Reading side-chain substitutions in a minibinder against a bacterial cupin

The surface covered by this binder is a largely helical stretch near the start of the target chain, together with neighbouring loops. The target is a bacterial protein with a Cupin 2 conserved barrel, and the minibinder has 88 residues and four helices.

Target sequence: MLYQCQKLFLYLNFIKIMEETFINLLSHKNVKINKIISPPNFISEEFIQDEDEWVILLQGSAILEINQKTKKLVKDSYIFIPAKTPHKIISTDPNIKTIWLAIHIY

Starting binder: PKYTKEMEEGFDRKGKEIQNVFDELLEMGSYAEIEAFYEEKAKNSPLMAAVHGLWALMKRHYLAGKPYEIPEEELDKAVLDVLEAAAQ

In silico complex, binder last:
Amino acid sequence: MLYQCQKLFLYLNFIKIMEETFINLLSHKNVKINKIISPPNFISEEFIQDEDEWVILLQGSAILEINQKTKKLVKDSYIFIPAKTPHKIISTDPNIKTIWLAIHIY
Amino acid sequence: PKYTKEMEEGFDRKGKEIQNVFDELLEMGSYAEIEAFYEEKAKNSPLMAAVHGLWALMKRHYLAGKPYEIPEEELDKAVLDVLEAAAQ
Repeated sequence: MLYQCQKLFLYLNFIKIMEETFINLLSHKNVKINKIISPPNFISEEFIQDEDEWVILLQGSAILEINQKTKKLVKDSYIFIPAKTPHKIISTDPNIKTIWLAIHIY
Repeated sequence: PKYTKEMEEGFDRKGKEIQNVFDELLEMGSYAEIEAFYEEKAKNSPLMAAVHGLWALMKRHYLAGKPYEIPEEELDKAVLDVLEAAAQ
């Protein structure tokens, strides 16, 4: 129905504003490097992944939960997340976008 | 409110304007910039005021940790308000 298409158009455009953007910078052999842009006040689902991840925060701030322990991150903070380690973003900076550089090692 | 043909035609006329607003919002770096944008646009546009209302509804659920759990009735009302304003 036309109404449902209009409703979906409005909803999806707004959801885009509230989602993260992932930009693949490199995929080479066993290494993947992404730039990640998180909206203000972003809360993620929990992730458990097979690969190691090294991540640095380039802009903004965040509270990350890793293995059920929280860590506050500011610009230039970095952290290593070993394979199979549950983690999630509890919150990002309330005022500006948060930018991450993530290095995945498979 | 009941969905009407005037709402359908109004949305067809205003759809590009609404899309351009969303495209601009994607470039904004903070909620403060987004809020200021809507406050300015809503002063002279019932359409933008209704779009601001939909933003507020979705932002409220997002900040409560429930971005995909907006009650259908509330979402339909906010969407219909946008469509009604677009019909004017």

Each candidate makes substitutions in the best design so far and is compared with it. All structures and binding effects are computed estimates that experiments would have to confirm.

1. What happens with Met28 to Gly, at a binder loop residue that only grazes the target's Lys97? Prediction: The effect is negative, and Met28 stays. The candidate cannot be placed reliably on the target, so contacts offer no explanation, though glycine may make the loop too flexible.

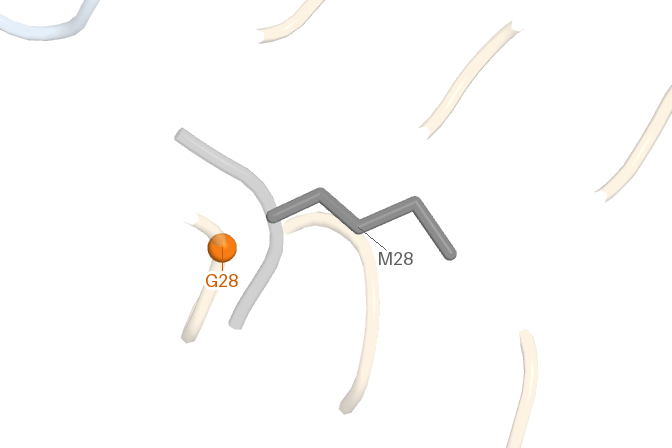
Met28 to Gly is shown with old in gray and new in orange; target residues, blue in other close-ups, are too distant to appear. Throughout, dashed lines are the polar contacts of just the one model drawn; only those that persist from model to model count as bonds in the text.

2. What comes of pairing Gly29 to Gln with Val51 to Leu? Gly29, in a loop, shares a backbone hydrogen bond with the target's Lys97, while Val51 in helix 3 has no steady target contact. Prediction: Binding is improved, and both substitutions carry forward. Gln29 keeps the backbone bond and adds a hydrogen bond to the target's Gln59, while Leu51 reaches the target's Phe14. Extra nonpolar contact may help, but neither substitution is tested alone.

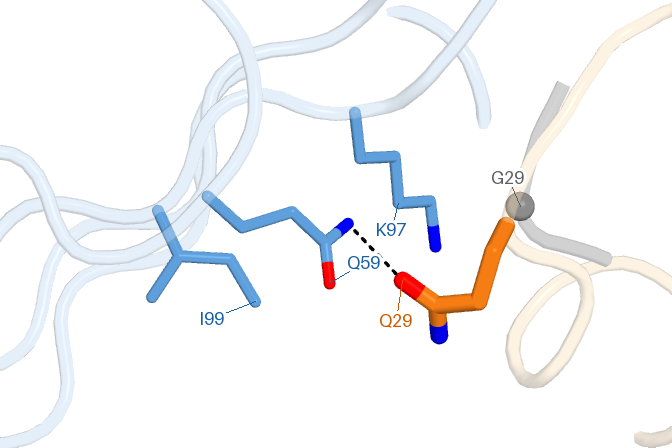
Gly29 to Gln is shown beside the target's Gln59, Lys97 and Ile99.

3. How does Leu26 to Phe fare in helix 1? Leu26 rests against the target's Lys16 and Ile17 and makes a backbone hydrogen bond to its Lys97. Prediction: Binding is essentially unchanged, so Leu26 stays. Phenylalanine keeps the same partners, suggesting that extra bulk adds little here.

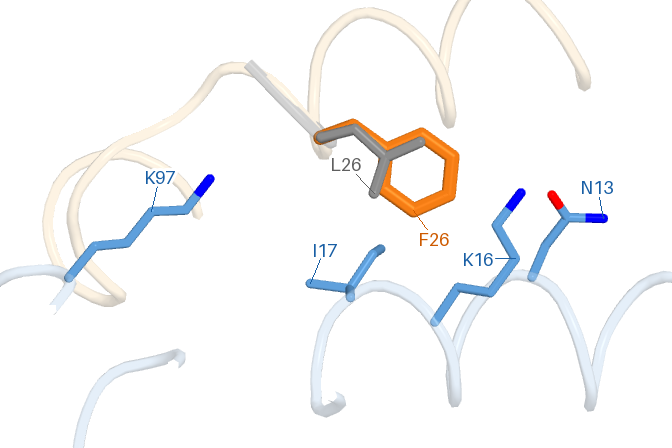
Leu26 to Phe appears with the target's Asn13, Lys16, Ile17 and Lys97.

4. What follows from Tyr62 to Phe with Glu72 to Asp? Tyr62 in helix 3 touches the target's Met18, and Glu72 in helix 4 forms a salt bridge with the target's Lys7. Prediction: The effect is neutral, and neither is kept. Phe62 still meets Met18, while the shorter Asp72 loses the salt bridge. Both the hydroxyl and the bridge seem dispensable in this pairing.

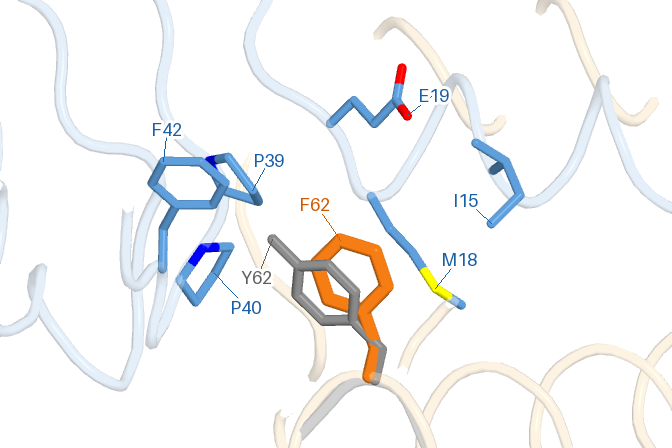
Tyr62 to Phe is shown near the target's Met18, Pro39, Pro40 and Phe42.

5. What does Trp55 to Lys do in helix 3, where tryptophan lies against the target's Phe14, Ile17 and Met18? Prediction: It is expected to reduce affinity, so Trp55 stays. Of those partners, lysine retains only Phe14. A narrow, charged side chain probably covers this nonpolar patch less well than a broad ring system.

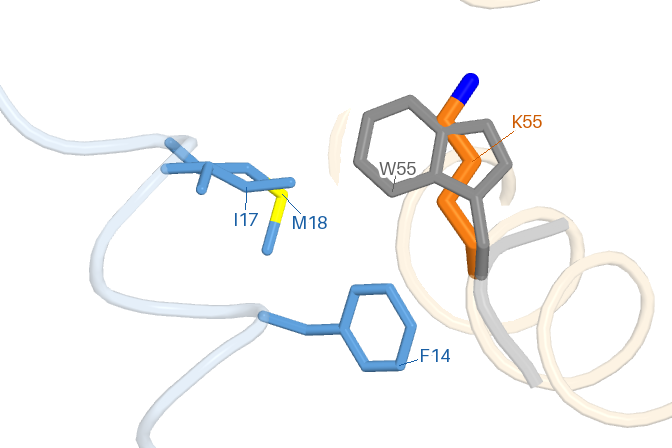
Trp55 to Lys appears with the target's Phe14, Ile17 and Met18.

6. How does Glu8 to Leu affect binding, given that this helix 1 glutamate only brushes the target's Leu2 and Gln6? Prediction: Affinity stays about level, and Glu8 remains. Leucine meets the target's Met1 and Tyr3, but the binder's own Tyr3 loses its hold on the target's Gln6. Gains and losses may cancel.

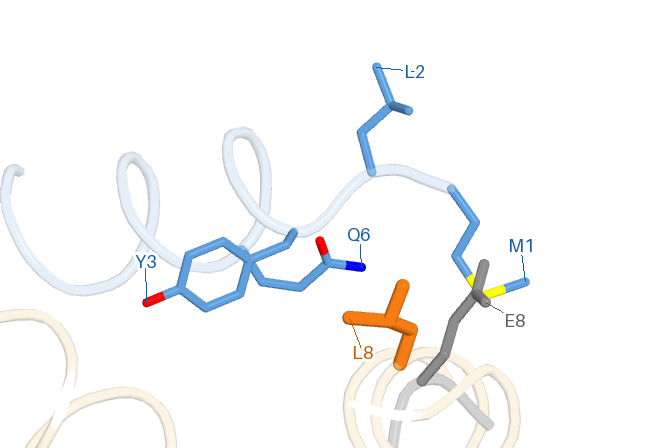
Glu8 to Leu is shown beside the target's Met1, Leu2, Tyr3 and Gln6.

7. What about Tyr38 to Phe in helix 2, where tyrosine scarcely reaches the target's Phe14? Prediction: The effect is positive, and Phe38 joins the best design so far. The ring now settles against Phe14. One plausible reason for the gain is that these surroundings suit a side chain without a polar hydroxyl.

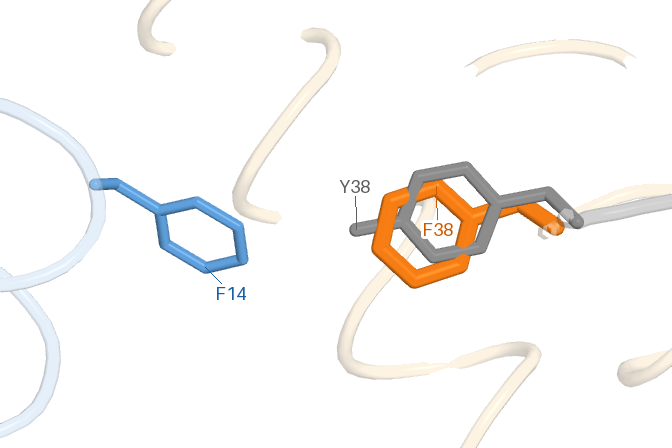
Tyr38 to Phe appears next to the target's Phe14.

8. What happens when Gln29 to Leu accompanies Leu75 to Asn? Gln29 hydrogen-bonds to the target's Gln59 and the backbone of its Lys97, while Leu75 in helix 4 lies against the target's Lys7 and Tyr11. Prediction: Binding is greatly reduced, and both are dropped. No reliable model of the complex emerges. Leucine cannot make a side-chain hydrogen bond and asparagine offers little nonpolar surface, so either could contribute.

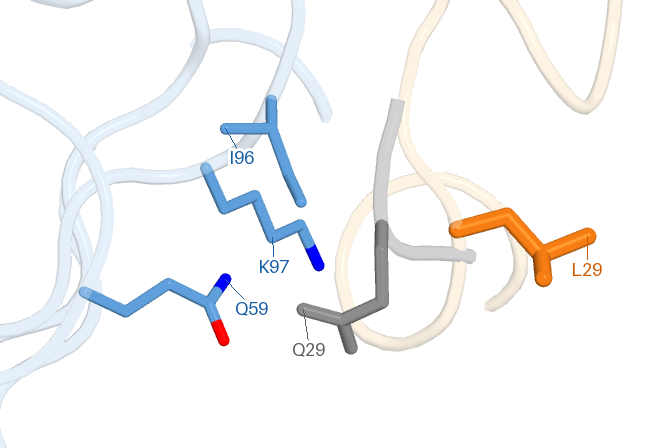
Gln29 to Leu, overlaid on the earlier design's pose, is shown with the target's Gln59, Ile96 and Lys97.

9. How does Tyr31 to Phe fare in helix 2, where the ring rests on the target's Pro40? Prediction: It is expected to enhance affinity greatly, and it carries forward. Phe31 still meets Pro40, and the binder's Gln29 gains contact with the target's Ile96. These small shifts hardly explain the size of the effect. Removing the hydroxyl may spare the cost of burying a polar group.

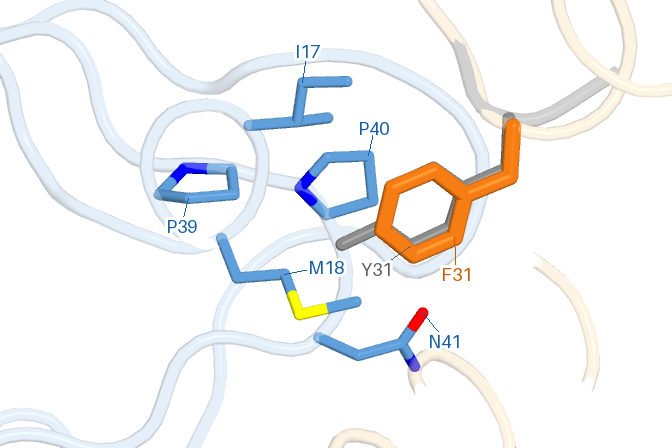
Tyr31 to Phe appears with the target's Ile17, Met18, Pro39, Pro40 and Asn41.

10. What does Tyr62 to Asn do? In the best design so far, Tyr62 touches the target's Met18 and Asn41 and hydrogen-bonds to the target backbone at Pro40 and Phe42. Prediction: The effect is strongly negative, so Tyr62 stays. Asparagine retains only the Met18 contact. Since phenylalanine is tolerated in candidate 4, the large ring probably matters more than the hydrogen bonds.

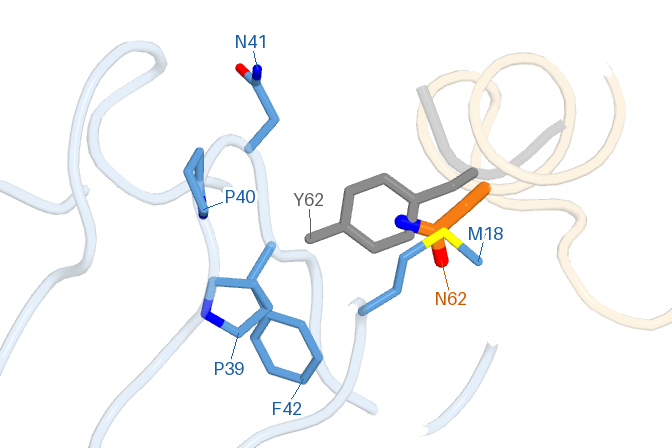
Tyr62 to Asn is shown near the target's Met18, Pro40, Asn41 and Phe42.

11. What comes of Tyr3 to Phe with Gln29 to Asp? The binder's Tyr3, in a loop, touches the target's Tyr3 and Gln6, hydrogen-bonding to the latter. Gln29 engages the target's Gln59, Ile96 and Lys97. Prediction: Binding is about the same, and neither is kept. The hydrogen bonds to Gln6 and Gln59 disappear while the other contacts persist, suggesting that neither bond is essential.

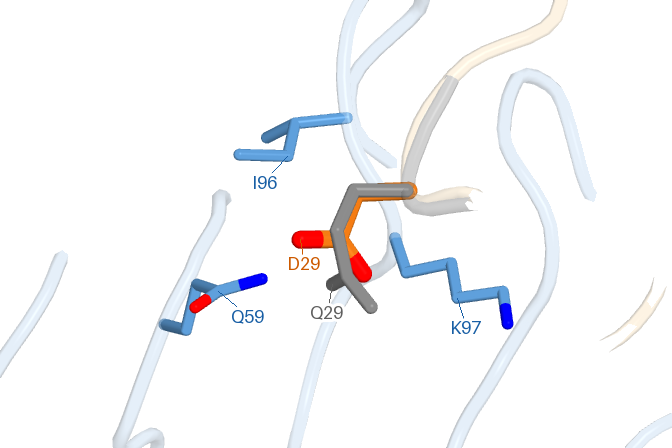
Gln29 to Asp appears with the target's Gln59, Ile96 and Lys97.

12. How do Leu54 to Tyr and Ile70 to Arg fare together? Leu54 in helix 3 contacts the target's Leu10 and Phe14, while loop residue Ile70 grazes the target's Tyr11. Prediction: Little change in affinity is expected, and both are set aside. Tyr54 keeps leucine's partners and hydrogen-bonds to the backbone of Tyr11, a residue Arg70 now lies against. The binder's Phe38 and Leu75 lose contact with Phe14 and Tyr11 respectively, perhaps offsetting those additions.

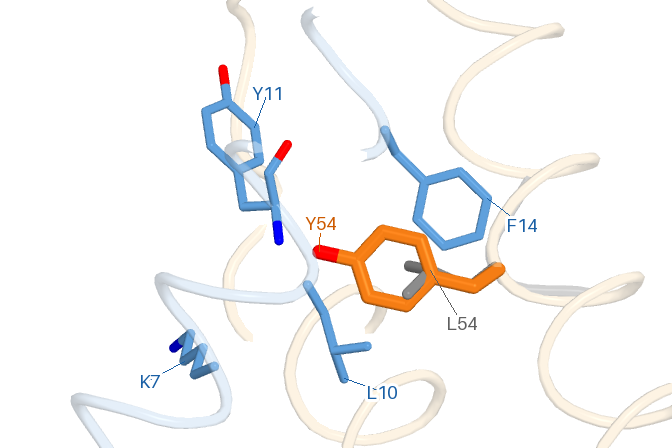
Leu54 to Tyr is shown beside the target's Lys7, Leu10, Tyr11 and Phe14.

13. What follows from Phe22 to Leu in helix 1, where the ring meets the target's Phe9, Leu10, Asn13 and Phe14? Prediction: The effect is neutral, and Phe22 remains. Leucine loses Leu10 but reaches the others, so a smaller nonpolar side chain appears sufficient.

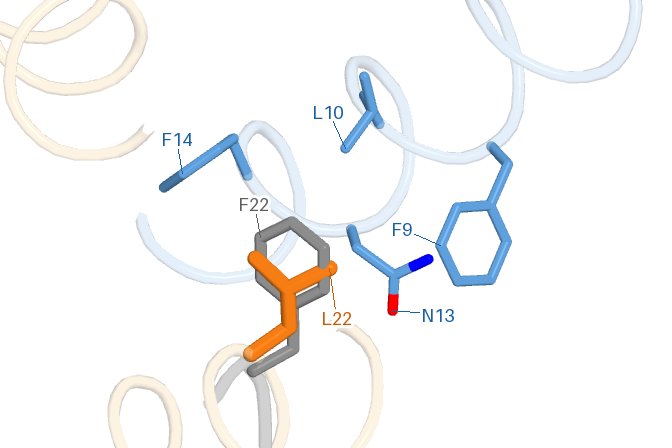
Phe22 to Leu appears with the target's Phe9, Leu10, Asn13 and Phe14.

14. What happens with Leu26 to Asp plus Asp76 to Gln? Leu26 lies against the target's Lys16 and Ile17, while Asp76 in helix 4 hydrogen-bonds to the target's Tyr3 and forms a salt bridge with its Lys7. Prediction: Binding is essentially unchanged, and neither carries forward. Asp26 retains only the backbone bond to the target's Lys97, and Gln76 just brushes the target's Tyr3. The lost side-chain contacts seem to contribute little.

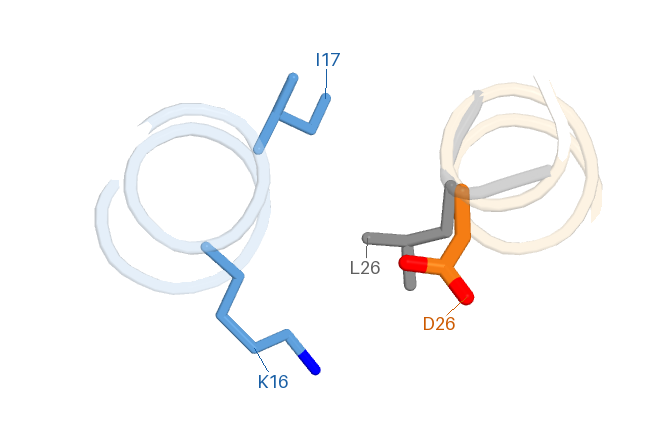
Leu26 to Asp is shown near the target's Lys16 and Ile17.

15. What does Leu83 to Pro do in helix 4, where leucine sits against the target's Tyr3 and Gln6? Prediction: Binding is reduced, so Leu83 stays. Proline makes no lasting target contact, and the binder's Tyr3 also lets go of those same target residues. Lacking a backbone amide hydrogen, proline may distort the helix and unsettle its neighbours.

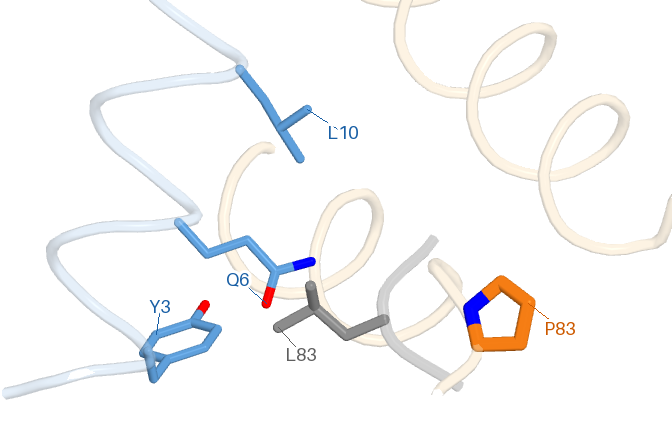
Leu83 to Pro appears with the target's Tyr3, Gln6 and Leu10.

16. What if Phe31 to Tyr is combined with Leu83 to Pro? Phe31 touches the target's Pro40, and Leu83 the target's Tyr3 and Gln6. Prediction: The pair is expected to reduce affinity sharply and is dropped. Tyr31 still meets Pro40, while the losses around Pro83 recur. Candidates 9 and 15 isolate these positions and suggest that both contribute.

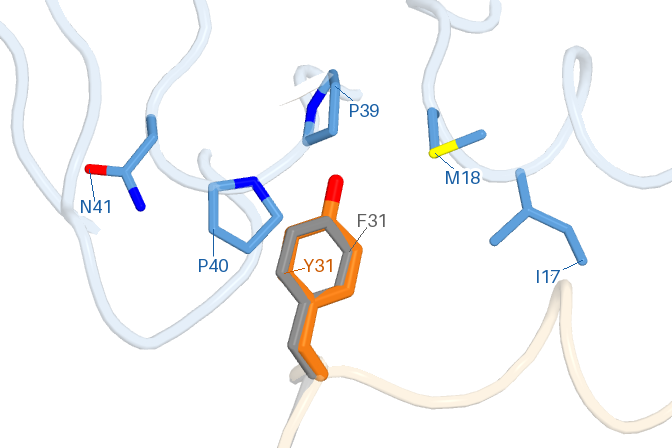
Phe31 to Tyr is shown beside the target's Ile17, Met18, Pro39, Pro40 and Asn41.

17. How does Phe38 to Leu fare, replacing a ring that rests against the target's Phe14? Prediction: Affinity is about the same, and Phe38 remains. Leucine has no steady target contact, so the gain in candidate 7 may owe more to removing the hydroxyl than to touching Phe14.

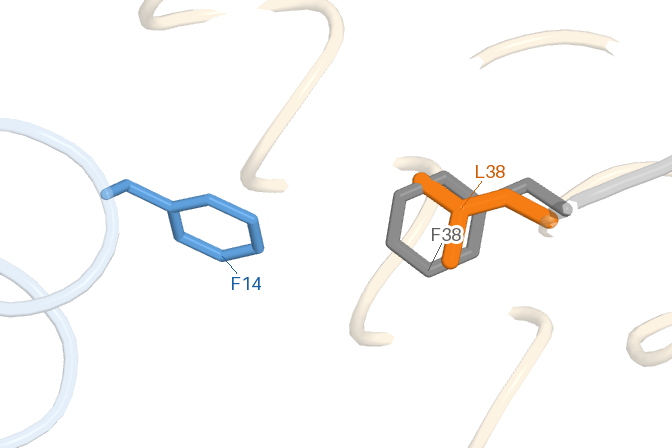
Phe38 to Leu appears next to the target's Phe14.

18. What comes of Asp76 to Arg, where aspartate hydrogen-bonds to the target's Tyr3 and pairs with its Lys7? Prediction: The effect is neutral, and Asp76 stays. Arginine loses both interactions and only grazes the target's Tyr3. Tolerance of a reversed charge suggests that this salt bridge adds little, perhaps because water competes for it.

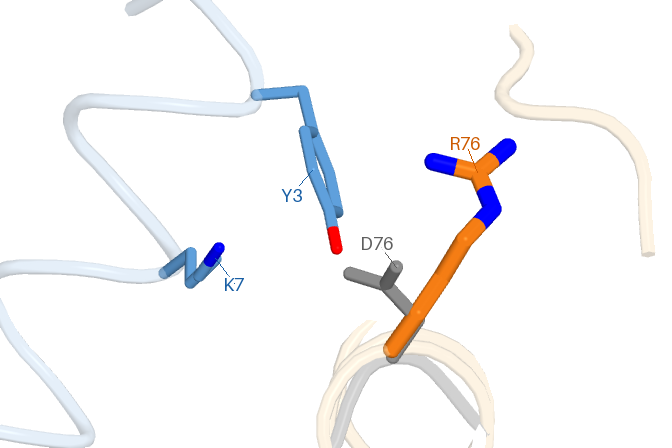
Asp76 to Arg is shown with the target's Tyr3 and Lys7.

The best design overall is candidate 9, which carries Gly29 to Gln, Tyr31 to Phe, Tyr38 to Phe and Val51 to Leu. Its predicted binding is greatly improved over the start, and its interface is modelled with confidence.

Final binder: PKYTKEMEEGFDRKGKEIQNVFDELLEMQSFAEIEAFFEEKAKNSPLMAALHGLWALMKRHYLAGKPYEIPEEELDKAVLDVLEAAAQ

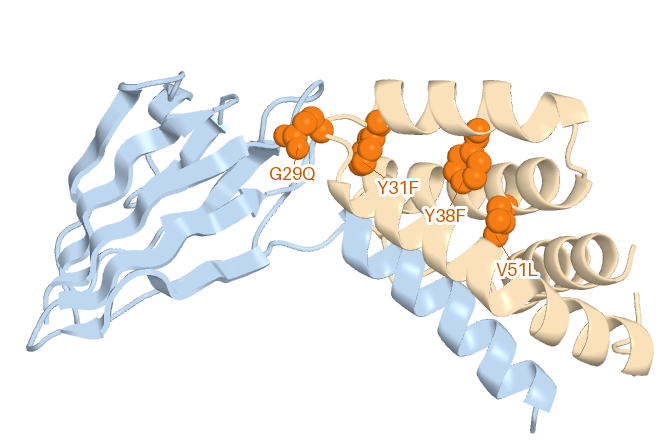
The final complex shows the target in pale blue and the binder in pale orange, with side chains that differ from the start as orange spheres.

The predictions favor nonpolar cover for the target's helical face at Leu10, Tyr11, Phe14, Ile17 and Met18. The binder supplies it through Phe22, Leu25, Leu51, Leu54, Trp55, Met58 and Leu75. Beside the target's Pro40 loop, they strongly favor phenylalanine over tyrosine at binder position 31 and an aromatic ring at 62. Either phenylalanine or leucine serves at binder positions 22 and 38. The binder loop around position 29 holds the target's Lys97 through backbone hydrogen bonds, while the salt bridges to the target's Lys7 each appear dispensable.

In the binder, the predictions argue against tyrosine at 31 or 38, glycine at 28, lysine at 55, asparagine at 62, proline at 83, and the combination of leucine at 29 with asparagine at 75.